# Sequence changes in a minibinder against a growth inhibition immunity protein

One tyrosine on a helix of the target draws an unusual share of this interface: in the starting model, four binder side chains rest against it. The target is a contact-dependent growth inhibition system immunity protein from Pseudomonadota, of a family that protects bacteria from toxins delivered by their neighbors. The binder is a minibinder of 74 residues.

Target sequence: MQNLKEIYISNYKTFDYFVNAYFHQDWREEAKNSEAILELFLTSEDIENIRSLKKDVENIIENEDINQFFTKNVRYFDPKYDFLESGIWQGVSNEAWFKFVDNKLDIFLS

Starting design: MIVIFKEPRMLALLIDDNGEEFIVKLIRSRSGKFYLNKIGFAIISEEAKKKIIEKAKEFGVSEEEAKKLIEKLQ

This is the structural model for those sequences.
């Protein structure tokens, strides 16, 4: 049986904040796709939260089974049905989405 | 009740309700709407509901809206 406190506090707090607060039940009322949601996060949050999200995303990519992790932790967003207005792709894997987020954060923080 | 996480748009609470642990996440959207999500299967006692309402009010939710959000969890 999981220790919810230990898992929640010690693992990926800022990623959890990002996906719950920005990909809430009605997130499509606020943005057309996940790229736009990430831009809202980048323009709304302080630099320390942005750095913390980058660290969480890196650690998730490195240490987790991405499909299992995504299904367990992300409720209202599925990259399969996403699209990028700036890109040519629609419907991405969970892995591709995480790498997209990671790259976007790299560019922002550079 | 323990505040796990308090950020501009989310308050996360770890609740021990008669030996059953669960997490409640209160979310404020950009448009000012509120959402309440529960992780865990425990039925929420009336005492725990009162504590959640108190924290929701501190986070900026009216008591009336907090009660509505809690009713949707059960």
């Amino acid at each position: 049986m999981q220790n919810l406190k230990e898992i929640y506090i010690s693992n990926y707090k800022t990623f959890d904040y990002f996906v719950n607060a920005y990909f809430h039940q009605d997130w499509r009322e606020e943005a057309k796709n996940s790229e736009a949601i990430l831009e809202l996060f980048l323009t709304s949050e302080d630099i320390e939260n942005i750095r913390s999200l980058k660290k969480d995303v890196e650690n998730i990519i490195e240490n987790e089974d991405i499909n299992q992790f995504f299904t367990k932790n992300v409720r209202y967003f599925d990259p399969k049905y996403d699209f990028l207005e700036s890109g040519i792709w629609q419907g991405v894997s969970n892995e591709a989405w995480f790498k997209f987020v990671d790259n976007k954060l790299d560019i922002f923080l550079s | 009740m323990i505040v796990i996480f308090k950020e501009p748009r989310m308050l996360a609470l770890l609740i021990d309700d008669n030996g059953e642990e669960f997490i409640v996440k209160l979310i404020r959207s950009r448009s000012g709407k509120f959402y309440l999500n529960k992780i865990g299967f425990a039925i929420i006692s009336e005492e725990a509901k009162k504590k959640i309402i108190e924290k929701a009010k501190e986070f900026g939710v009216s008591e009336e809206e907090a009660k509505k959000l809690i009713e949707k969890l059960q």

The tyrosine is Tyr17 of the target, and the binder residues against it are Phe5, Glu7, Arg9 and Met10. Around it the target offers a mixed surface. Asp16, Glu29 and Glu30 carry negative charge, Lys5 and Lys13 carry positive charge, and Ile9 and Tyr8 provide less polar contact. At another part of the site, the binder's Tyr35 meets His24, Gln25 and Asp26 of the target.

Nothing here was measured: the structures are computed models, and the effect of each replacement was inferred from how favorably a structure prediction model judged the interface. Each trial changed the best design so far, called the reference. A replacement was kept only if it was predicted to improve on that reference.

## Trial 1. Methionine 10 to isoleucine

Met10 lies on the second strand of the binder, where its side chain sat against Tyr17 and Asn20 of the target. The replacement was methionine 10 to isoleucine, which exchanges a long, flexible nonpolar side chain for a shorter, branched one.

Predicted affinity decreased greatly, and the reference stayed as it was. The model no longer placed the binder with confidence, so no new contacts can be described. Both side chains are nonpolar, so the likely problem is shape: isoleucine may not fill the space that methionine did.

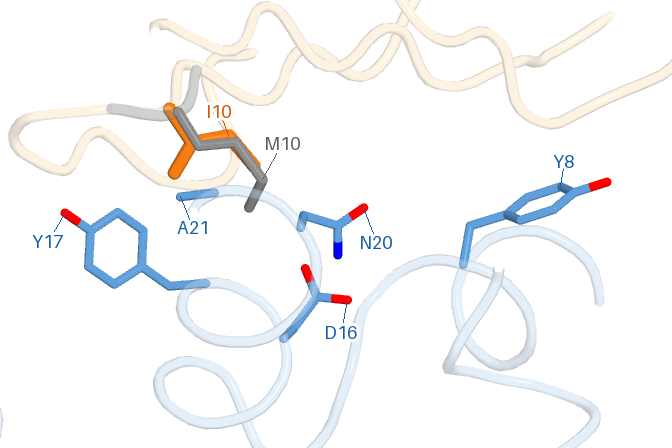
Methionine 10 to isoleucine, with the old side chain in gray, the new one in orange and the target's Tyr8, Asp16, Tyr17, Asn20 and Ala21 in blue. Dashes in these pictures mark polar contacts in a single prediction; the text follows the consensus of the predictions, so the two can differ.

## Trial 2. Tyrosine 35 to lysine

Tyr35, on the binder's fourth strand, lay against the target's His24, Gln25 and Asp26 and also formed a hydrogen bond to Asp26. The replacement was tyrosine 35 to lysine, giving up an aromatic ring for a flexible positive charge.

The variant scored below the reference, which was retained. Lys35 formed a salt bridge with Asp26 but lost contact with His24 and Gln25. Elsewhere, the binder's Arg9 gained a hydrogen bond to Tyr22, while Asn37 lost its hydrogen bond to Gln25. The new charge pair probably did not make up for the contact area lost with the ring.

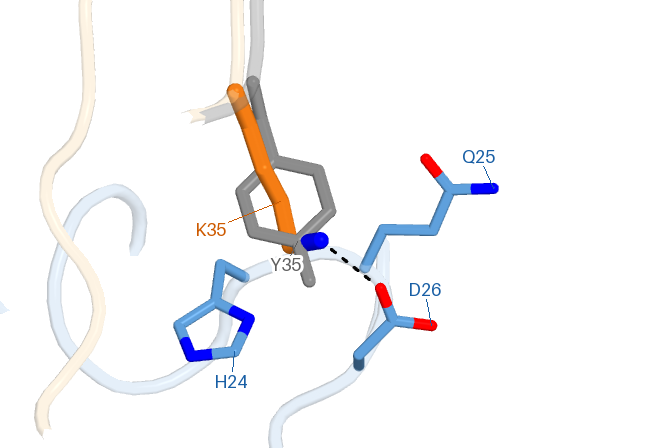
Tyrosine 35 to lysine, beside the target's His24, Gln25 and Asp26.

## Trial 3. Isoleucine 23 to leucine

Ile23 is on the binder's third strand and touched the target's Tyr8. The replacement was isoleucine 23 to leucine, a change in branching between two nonpolar side chains of the same size.

It was predicted to be harmless, with computed binding about level with the reference; it was not carried forward. Leu23 kept the contact with Tyr8, although the binder's Arg30 no longer rested on the target's Glu30. The similar size and polarity of the two residues probably explain the small effect.

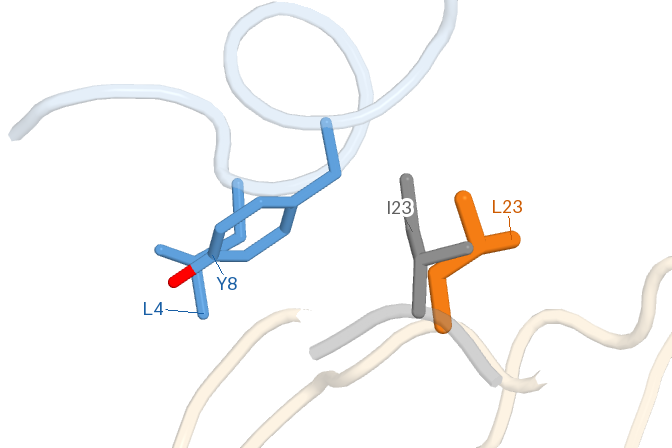
Isoleucine 23 to leucine, with the target's Leu4 and Tyr8.

## Trial 4. Tyrosine 35 to histidine

This trial returned to Tyr35 of the binder, with its contacts to His24, Gln25 and Asp26 and its hydrogen bond to Asp26. The replacement was tyrosine 35 to histidine, which retains an aromatic ring but makes it smaller and removes the hydroxyl.

Computed binding went down, and the reference did not change. His35 still touched His24 and Asp26, but the contact with Gln25 and the hydrogen bond to Asp26 were gone, as was the bond between the binder's Asn37 and Gln25. An aromatic ring alone seems not to be enough here; the size and hydroxyl of tyrosine may both contribute.

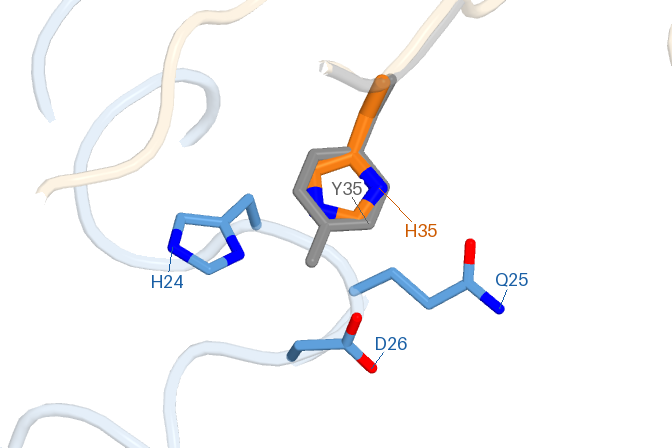
Tyrosine 35 to histidine, facing His24, Gln25 and Asp26 of the target.

## Trial 5. Leucine 14 to glutamate

Leu14, on the second strand of the binder, rested against the target's Lys5. The replacement was leucine 14 to glutamate, putting a negative charge where there had been a nonpolar side chain.

The result was about equal to the reference, so the original leucine remained. Glu14 formed a salt bridge with Lys5. One nonpolar contact was thus exchanged for one charge pair, and the two may be worth roughly the same at this position.

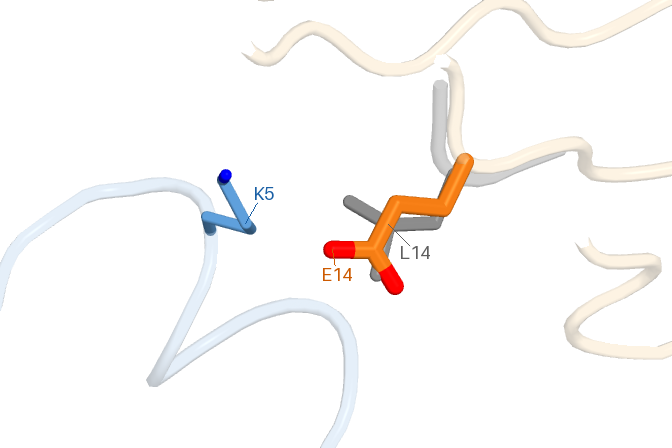
Leucine 14 to glutamate, next to Lys5 of the target.

## Trial 6. Arginine 9 to isoleucine

Arg9 sits in a loop of the binder. Its backbone formed a hydrogen bond to the target's Tyr17, and its side chain lay against Tyr17 and Tyr22. The replacement was arginine 9 to isoleucine, which removes the positive charge and much of the length.

This was predicted to be very harmful, and the reference was kept. The model gave no reliable placement for the variant, so its contacts cannot be read. A likely reason is that isoleucine is too short to cover both tyrosines as arginine did.

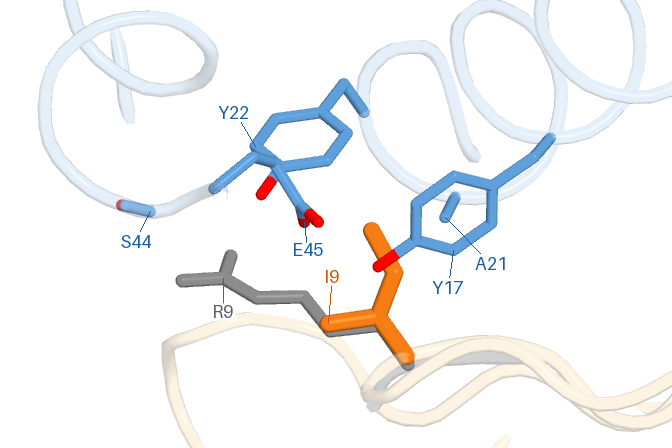
Arginine 9 to isoleucine, laid onto the earlier design's pose, with the target's Tyr17, Ala21, Tyr22, Ser44 and Glu45.

## Trial 7. Lysine 25 to isoleucine

Lys25, on the binder's third strand, formed a salt bridge with Asp16 of the target. The replacement was lysine 25 to isoleucine, exchanging a charged side chain for a nonpolar one.

The variant scored below the reference and was set aside. Ile25 touched Tyr8 instead, leaving Asp16 without its charged partner. Arg9 gained hydrogen bonds to Tyr22 and Ser44, but the binder lost Arg30's contact with Glu30 and Asn37's hydrogen bond to Gln25. The probable cost was the unanswered charge of Asp16, which isoleucine cannot satisfy.

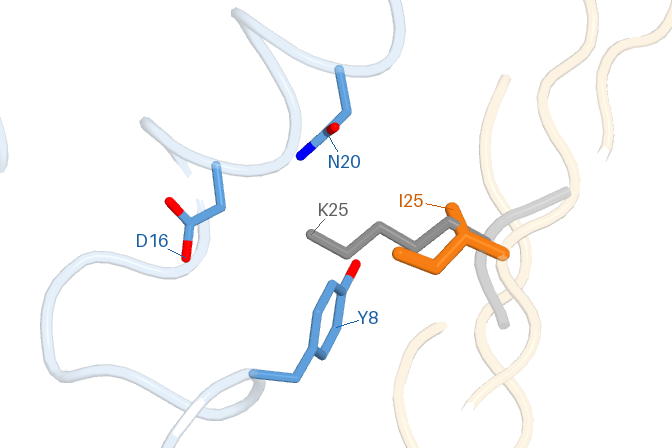
Lysine 25 to isoleucine, with Tyr8, Asp16 and Asn20 of the target.

## Trial 8. Methionine 10 to glutamate

Met10 of the binder, still in contact with Tyr17 and Asn20 in the reference, was changed again. The replacement was methionine 10 to glutamate, similar in reach but negatively charged.

Predicted affinity fell by a large margin, and methionine stayed in place. Glu10 kept its contact with Tyr17 but lost Asn20 and came close to the target's Asp16, which has the same charge. Asn37's hydrogen bond to Gln25 also disappeared. Repulsion between the two acids is a likely part of the loss.

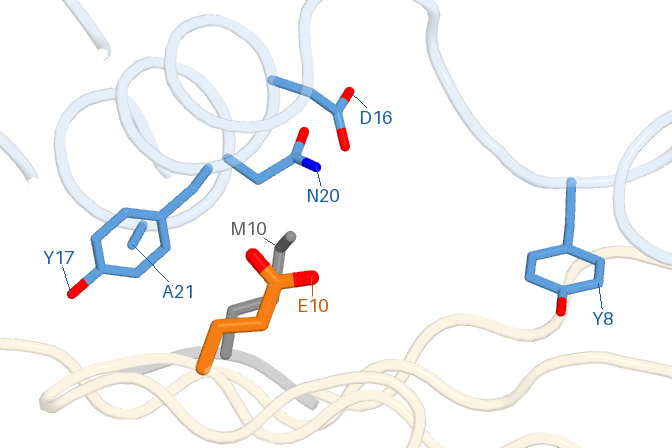
Methionine 10 to glutamate, near the target's Tyr8, Asp16, Tyr17, Asn20 and Ala21.

## Trial 9. Glutamate 7 to aspartate

Glu7, on the binder's first strand, rested on Tyr17 and formed a hydrogen bond to Asn49 of the target, although it also lay near the like charge of Glu45. The replacement was glutamate 7 to aspartate, which keeps the charge on a shorter side chain.

Computed binding went down, leaving the reference unchanged. Asp7 stayed against Tyr17 and formed a hydrogen bond to it, but the bond to Asn49 was lost and Glu45 was still nearby. The backbone hydrogen bond from Arg9 to Tyr17 was lost too. The shorter side chain probably could not reach Asn49, though the contacts do not show which loss mattered more.

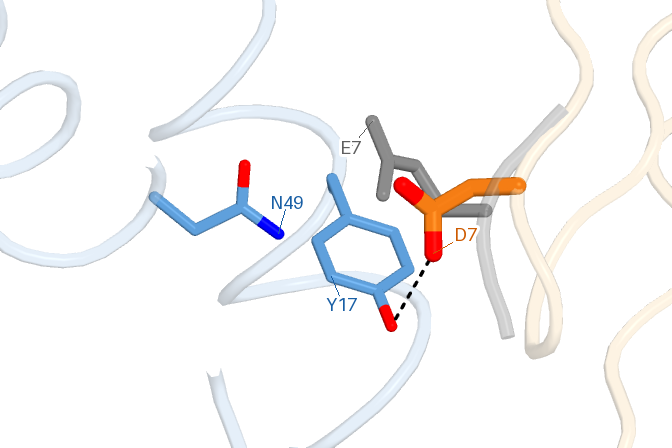
Glutamate 7 to aspartate, with Tyr17 and Asn49 of the target.

## Trial 10. Tyrosine 35 to glutamine

The binder's Tyr35 was again the site of change, with the same contacts to His24, Gln25 and Asp26. The replacement was tyrosine 35 to glutamine, a polar side chain without a ring.

It was predicted to be harmful, and tyrosine was retained. Gln35 lay against His24, formed a hydrogen bond to it and made another to the backbone of Gln25. It no longer touched Asp26, and Asn37 lost its bond to Gln25. The added hydrogen bonds seem not to have replaced the broad contact of the tyrosine ring.

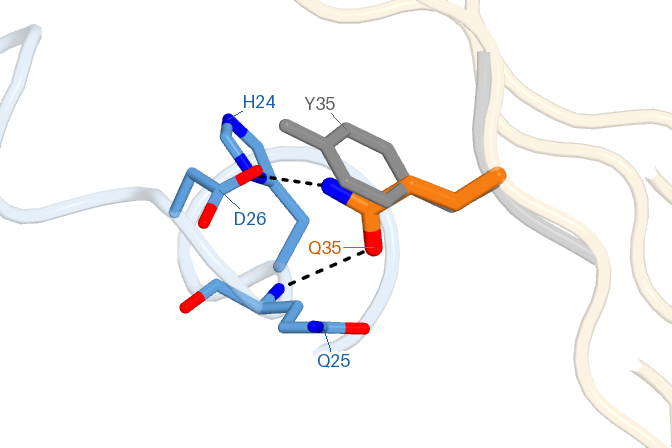
Tyrosine 35 to glutamine, alongside the target's His24, Gln25 and Asp26.

## Trial 11. Alanine 12 to glutamate

Ala12, on the second strand of the binder, had no steady contact with the target. The replacement was alanine 12 to glutamate, a longer and negatively charged side chain.

The variant was predicted to be about as good as the reference, which was not replaced. Glu12 formed a salt bridge with the target's Lys13 but also lay near the like charge of Asp16, and Asn37's bond to Gln25 was lost. Attraction to one residue and repulsion from the other may have roughly cancelled.

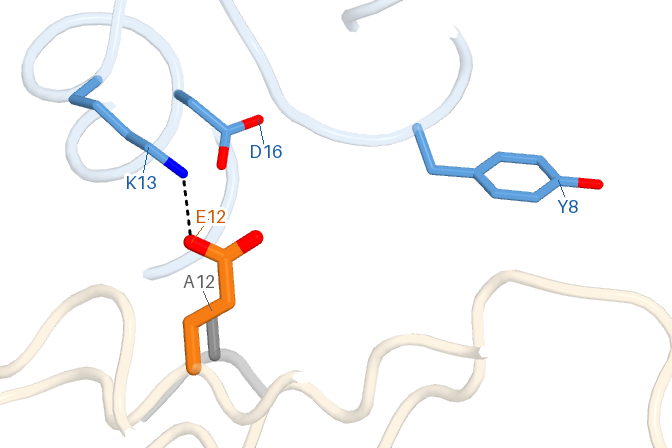
Alanine 12 to glutamate, close to Tyr8, Lys13 and Asp16 of the target.

## Trial 12. Phenylalanine 5 to tyrosine

Phe5, on the binder's first strand, rested against Lys13 and Tyr17 of the target. The replacement was phenylalanine 5 to tyrosine, which keeps the aromatic ring and adds a hydroxyl.

Predicted affinity increased, and the design with Tyr5 became the new reference. Tyr5 remained against Lys13, now touched Asp16 and formed a hydrogen bond to it. The hydroxyl probably helped by giving Asp16 a polar partner without giving up the ring.

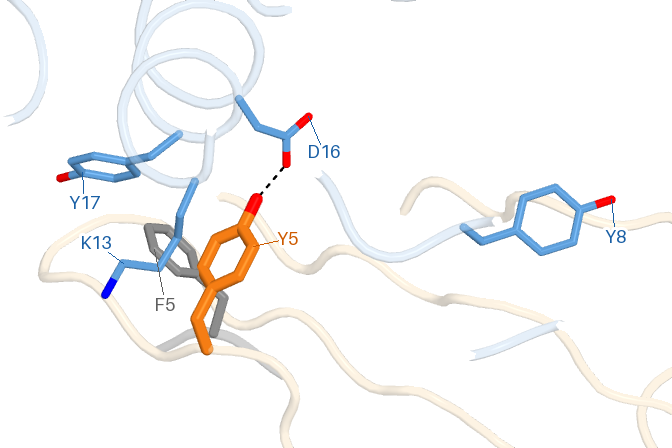
Phenylalanine 5 to tyrosine, with the target's Tyr8, Lys13, Asp16 and Tyr17.

## Trial 13. Lysine 25 to tyrosine

With Tyr5 in place, the binder's Lys25 still formed its salt bridge with Asp16. The replacement was lysine 25 to tyrosine, exchanging a flexible charge for an aromatic ring with a hydroxyl.

The variant scored above the reference and took its place, so Tyr5 and Tyr25 were both carried forward. Tyr25 lay against Ile9 and Asn20 and formed a hydrogen bond to Asp16. Met10 gained contact with Ala21, while Pro8 lost Tyr17 and Leu14 lost Lys5. A reasonable inference is that tyrosine added contact area while still offering Asp16 a polar partner.

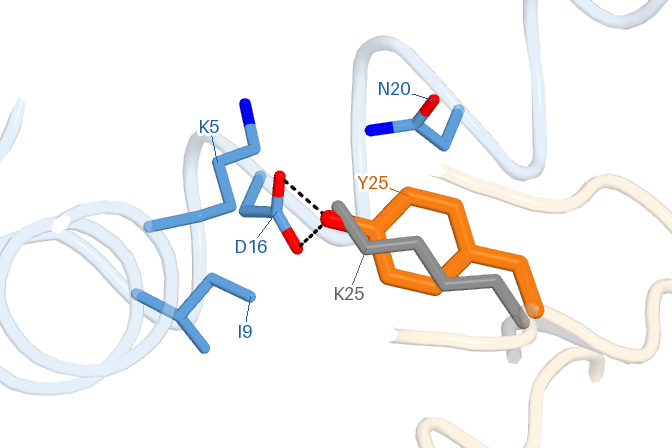
Lysine 25 to tyrosine, among Lys5, Ile9, Asp16 and Asn20 of the target.

## Trial 14. Arginine 9 to asparagine

In the new reference, the binder's Arg9 had its backbone hydrogen bond to Tyr17, side-chain contact with Tyr17 and Tyr22, and a hydrogen bond to Tyr22. The replacement was arginine 9 to asparagine, which is polar but shorter and uncharged.

Computed binding dropped sharply, and arginine was kept. Asn9 preserved the backbone bond, stayed against Tyr17 and formed a side-chain hydrogen bond to it, but every contact with Tyr22 was lost. Arg30 gained a hydrogen bond to Ser44. The likely shortfall was reach, since asparagine is too small to engage both tyrosines.

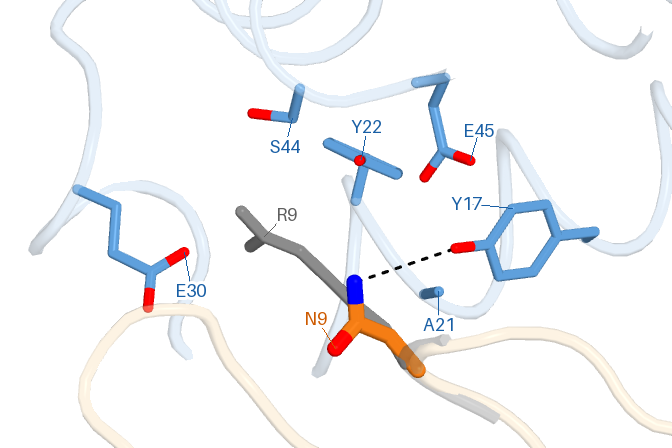
Arginine 9 to asparagine, with the target's Tyr17, Ala21, Tyr22, Glu30, Ser44 and Glu45.

## Trial 15. Glutamate 7 to arginine

Glu7 of the binder now formed a salt bridge with Lys13 as well as its contact with Tyr17 and hydrogen bond to Asn49; Glu45 remained an unfavorable neighbor. The replacement was glutamate 7 to arginine, which reverses the charge.

No clear change was predicted, and the reference stood. Arg7 kept its contact with Tyr17 and formed a hydrogen bond to Thr14, while the links to Lys13 and Asn49 were lost. Tyr25 also came to rest on Asp16. Removing the like charge near Glu45 may have offset the lost bonds, which suggests that the one to Asn49 is not essential by itself.

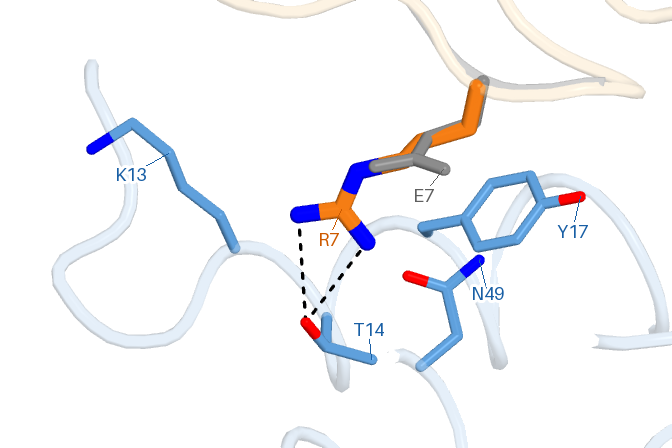
Glutamate 7 to arginine, near Lys13, Thr14, Tyr17 and Asn49 of the target.

## Trial 16. Isoleucine 39 to glutamine

Ile39, on the fourth strand of the binder, rested against the target's Lys5. The replacement was isoleucine 39 to glutamine, a polar side chain in place of a nonpolar one.

Predicted affinity decreased, so isoleucine remained. Gln39 touched Ile7 and Tyr8 and formed a hydrogen bond to the backbone of Tyr8. Pro8 regained Tyr17 and Ile23 reached Ile7, but Tyr25 lost its hydrogen bond to Asp16 and its contact with Asn20. The disturbance around Tyr25 is a plausible cause, since the new residue's own contacts do not explain the loss.

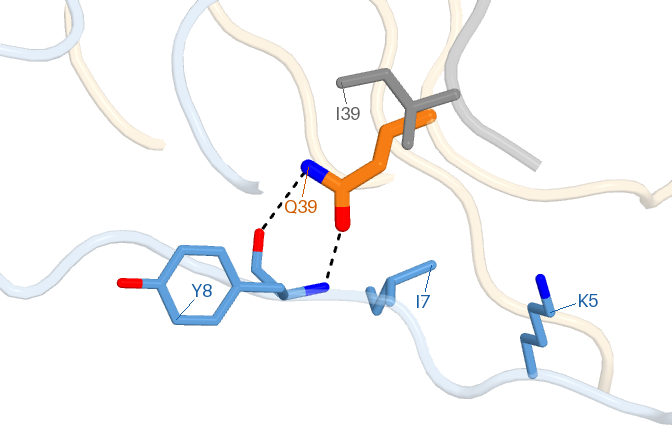
Isoleucine 39 to glutamine, with the target's Lys5, Ile7 and Tyr8.

## Trial 17. Isoleucine 23 to valine

In this reference, the binder's Ile23 rested on Lys5 of the target. The replacement was isoleucine 23 to valine, which is nonpolar and slightly smaller.

It was predicted to be harmless but no better than the reference, so it was not adopted. Val23 touched Tyr8 rather than Lys5, Leu14 regained Lys5, and Tyr25 rested on Asp16. The position appears to tolerate small differences in nonpolar side chains, in keeping with the earlier leucine variant.

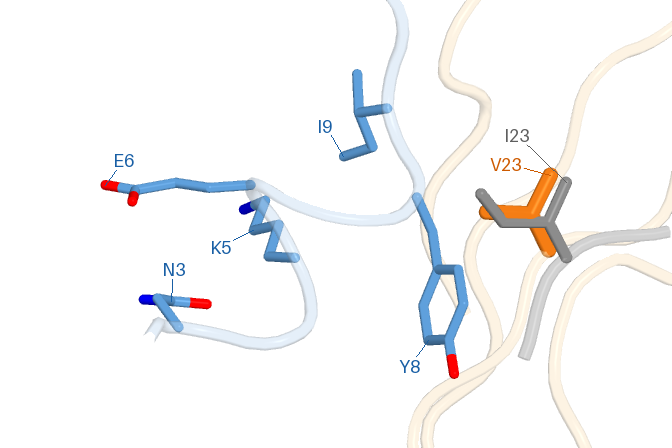
Isoleucine 23 to valine, beside Asn3, Lys5, Glu6, Tyr8 and Ile9 of the target.

## Trial 18. Arginine 30 to lysine

Arg30 is in a loop of the binder. Its backbone formed a hydrogen bond to the target's Glu30, and its side chain rested against Leu40. The replacement was arginine 30 to lysine, which preserves the positive charge.

Computed binding was about the same, and arginine was retained. Lys30 kept both contacts, while Arg9 gained a hydrogen bond to Ser44 and Ile39 touched Tyr8. The shared charge and similar length of the two side chains probably account for the small effect.

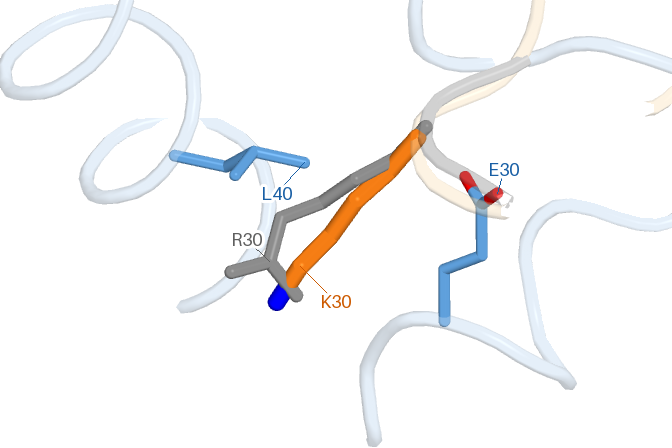
Arginine 30 to lysine, with Glu30 and Leu40 of the target.

## The best design

The best design carried two replacements, phenylalanine 5 to tyrosine and lysine 25 to tyrosine. It was predicted to bind far better than the starting design, with a confidently modelled interface. Whether it binds in reality is unknown.

Final design: MIVIYKEPRMLALLIDDNGEEFIVYLIRSRSGKFYLNKIGFAIISEEAKKKIIEKAKEFGVSEEEAKKLIEKLQ

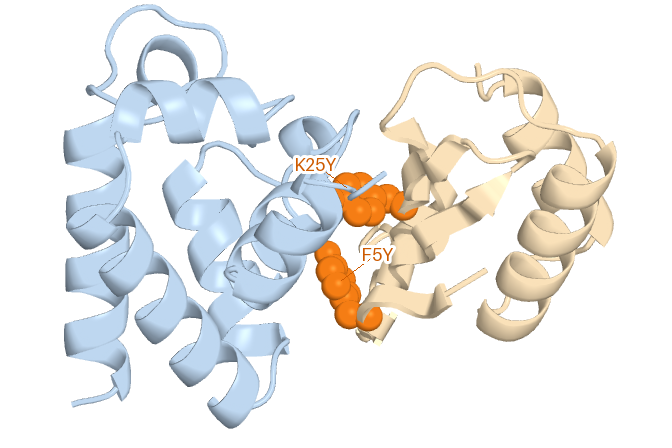
The whole final complex, with the target in pale blue, the binder in pale orange and the side chains that differ from the start, at positions 5 and 25, as orange spheres.

## What this target wants from a binder

The predictions favor tyrosine at binder positions 5 and 25, where each side chain combines ring contact with a hydrogen bond to the target's Asp16. At position 25, lysine paired with Asp16 but scored lower than tyrosine, and isoleucine, which left that charge unanswered, scored lower than lysine.

Position 10 calls for methionine, a long nonpolar side chain against Tyr17 and Asn20. Both a branched nonpolar residue and an acid were predicted to be very harmful there. Position 9 calls for arginine, long enough to engage Tyr17 and Tyr22 together; isoleucine and asparagine both failed badly in the predictions. Position 35 favors tyrosine against His24, Gln25 and Asp26, since a charge, a smaller ring and a polar chain each scored worse.

Other positions were more forgiving. Position 23 accepted isoleucine, leucine or valine, and position 14 accepted leucine or glutamate beside Lys5. Position 30 accepted arginine or lysine, and position 12 tolerated glutamate without benefit. At position 7, arginine matched glutamate but the shorter aspartate did not. Position 39 favored isoleucine over glutamine, for reasons that remain uncertain.

The main things to avoid are an acid at position 10 near Asp16, short side chains at position 9, and polar substitutions that gain a bond by giving up the broad contact of Tyr35. The binder's Lys33, which forms a salt bridge with Glu29, was never varied, so its importance remains untested.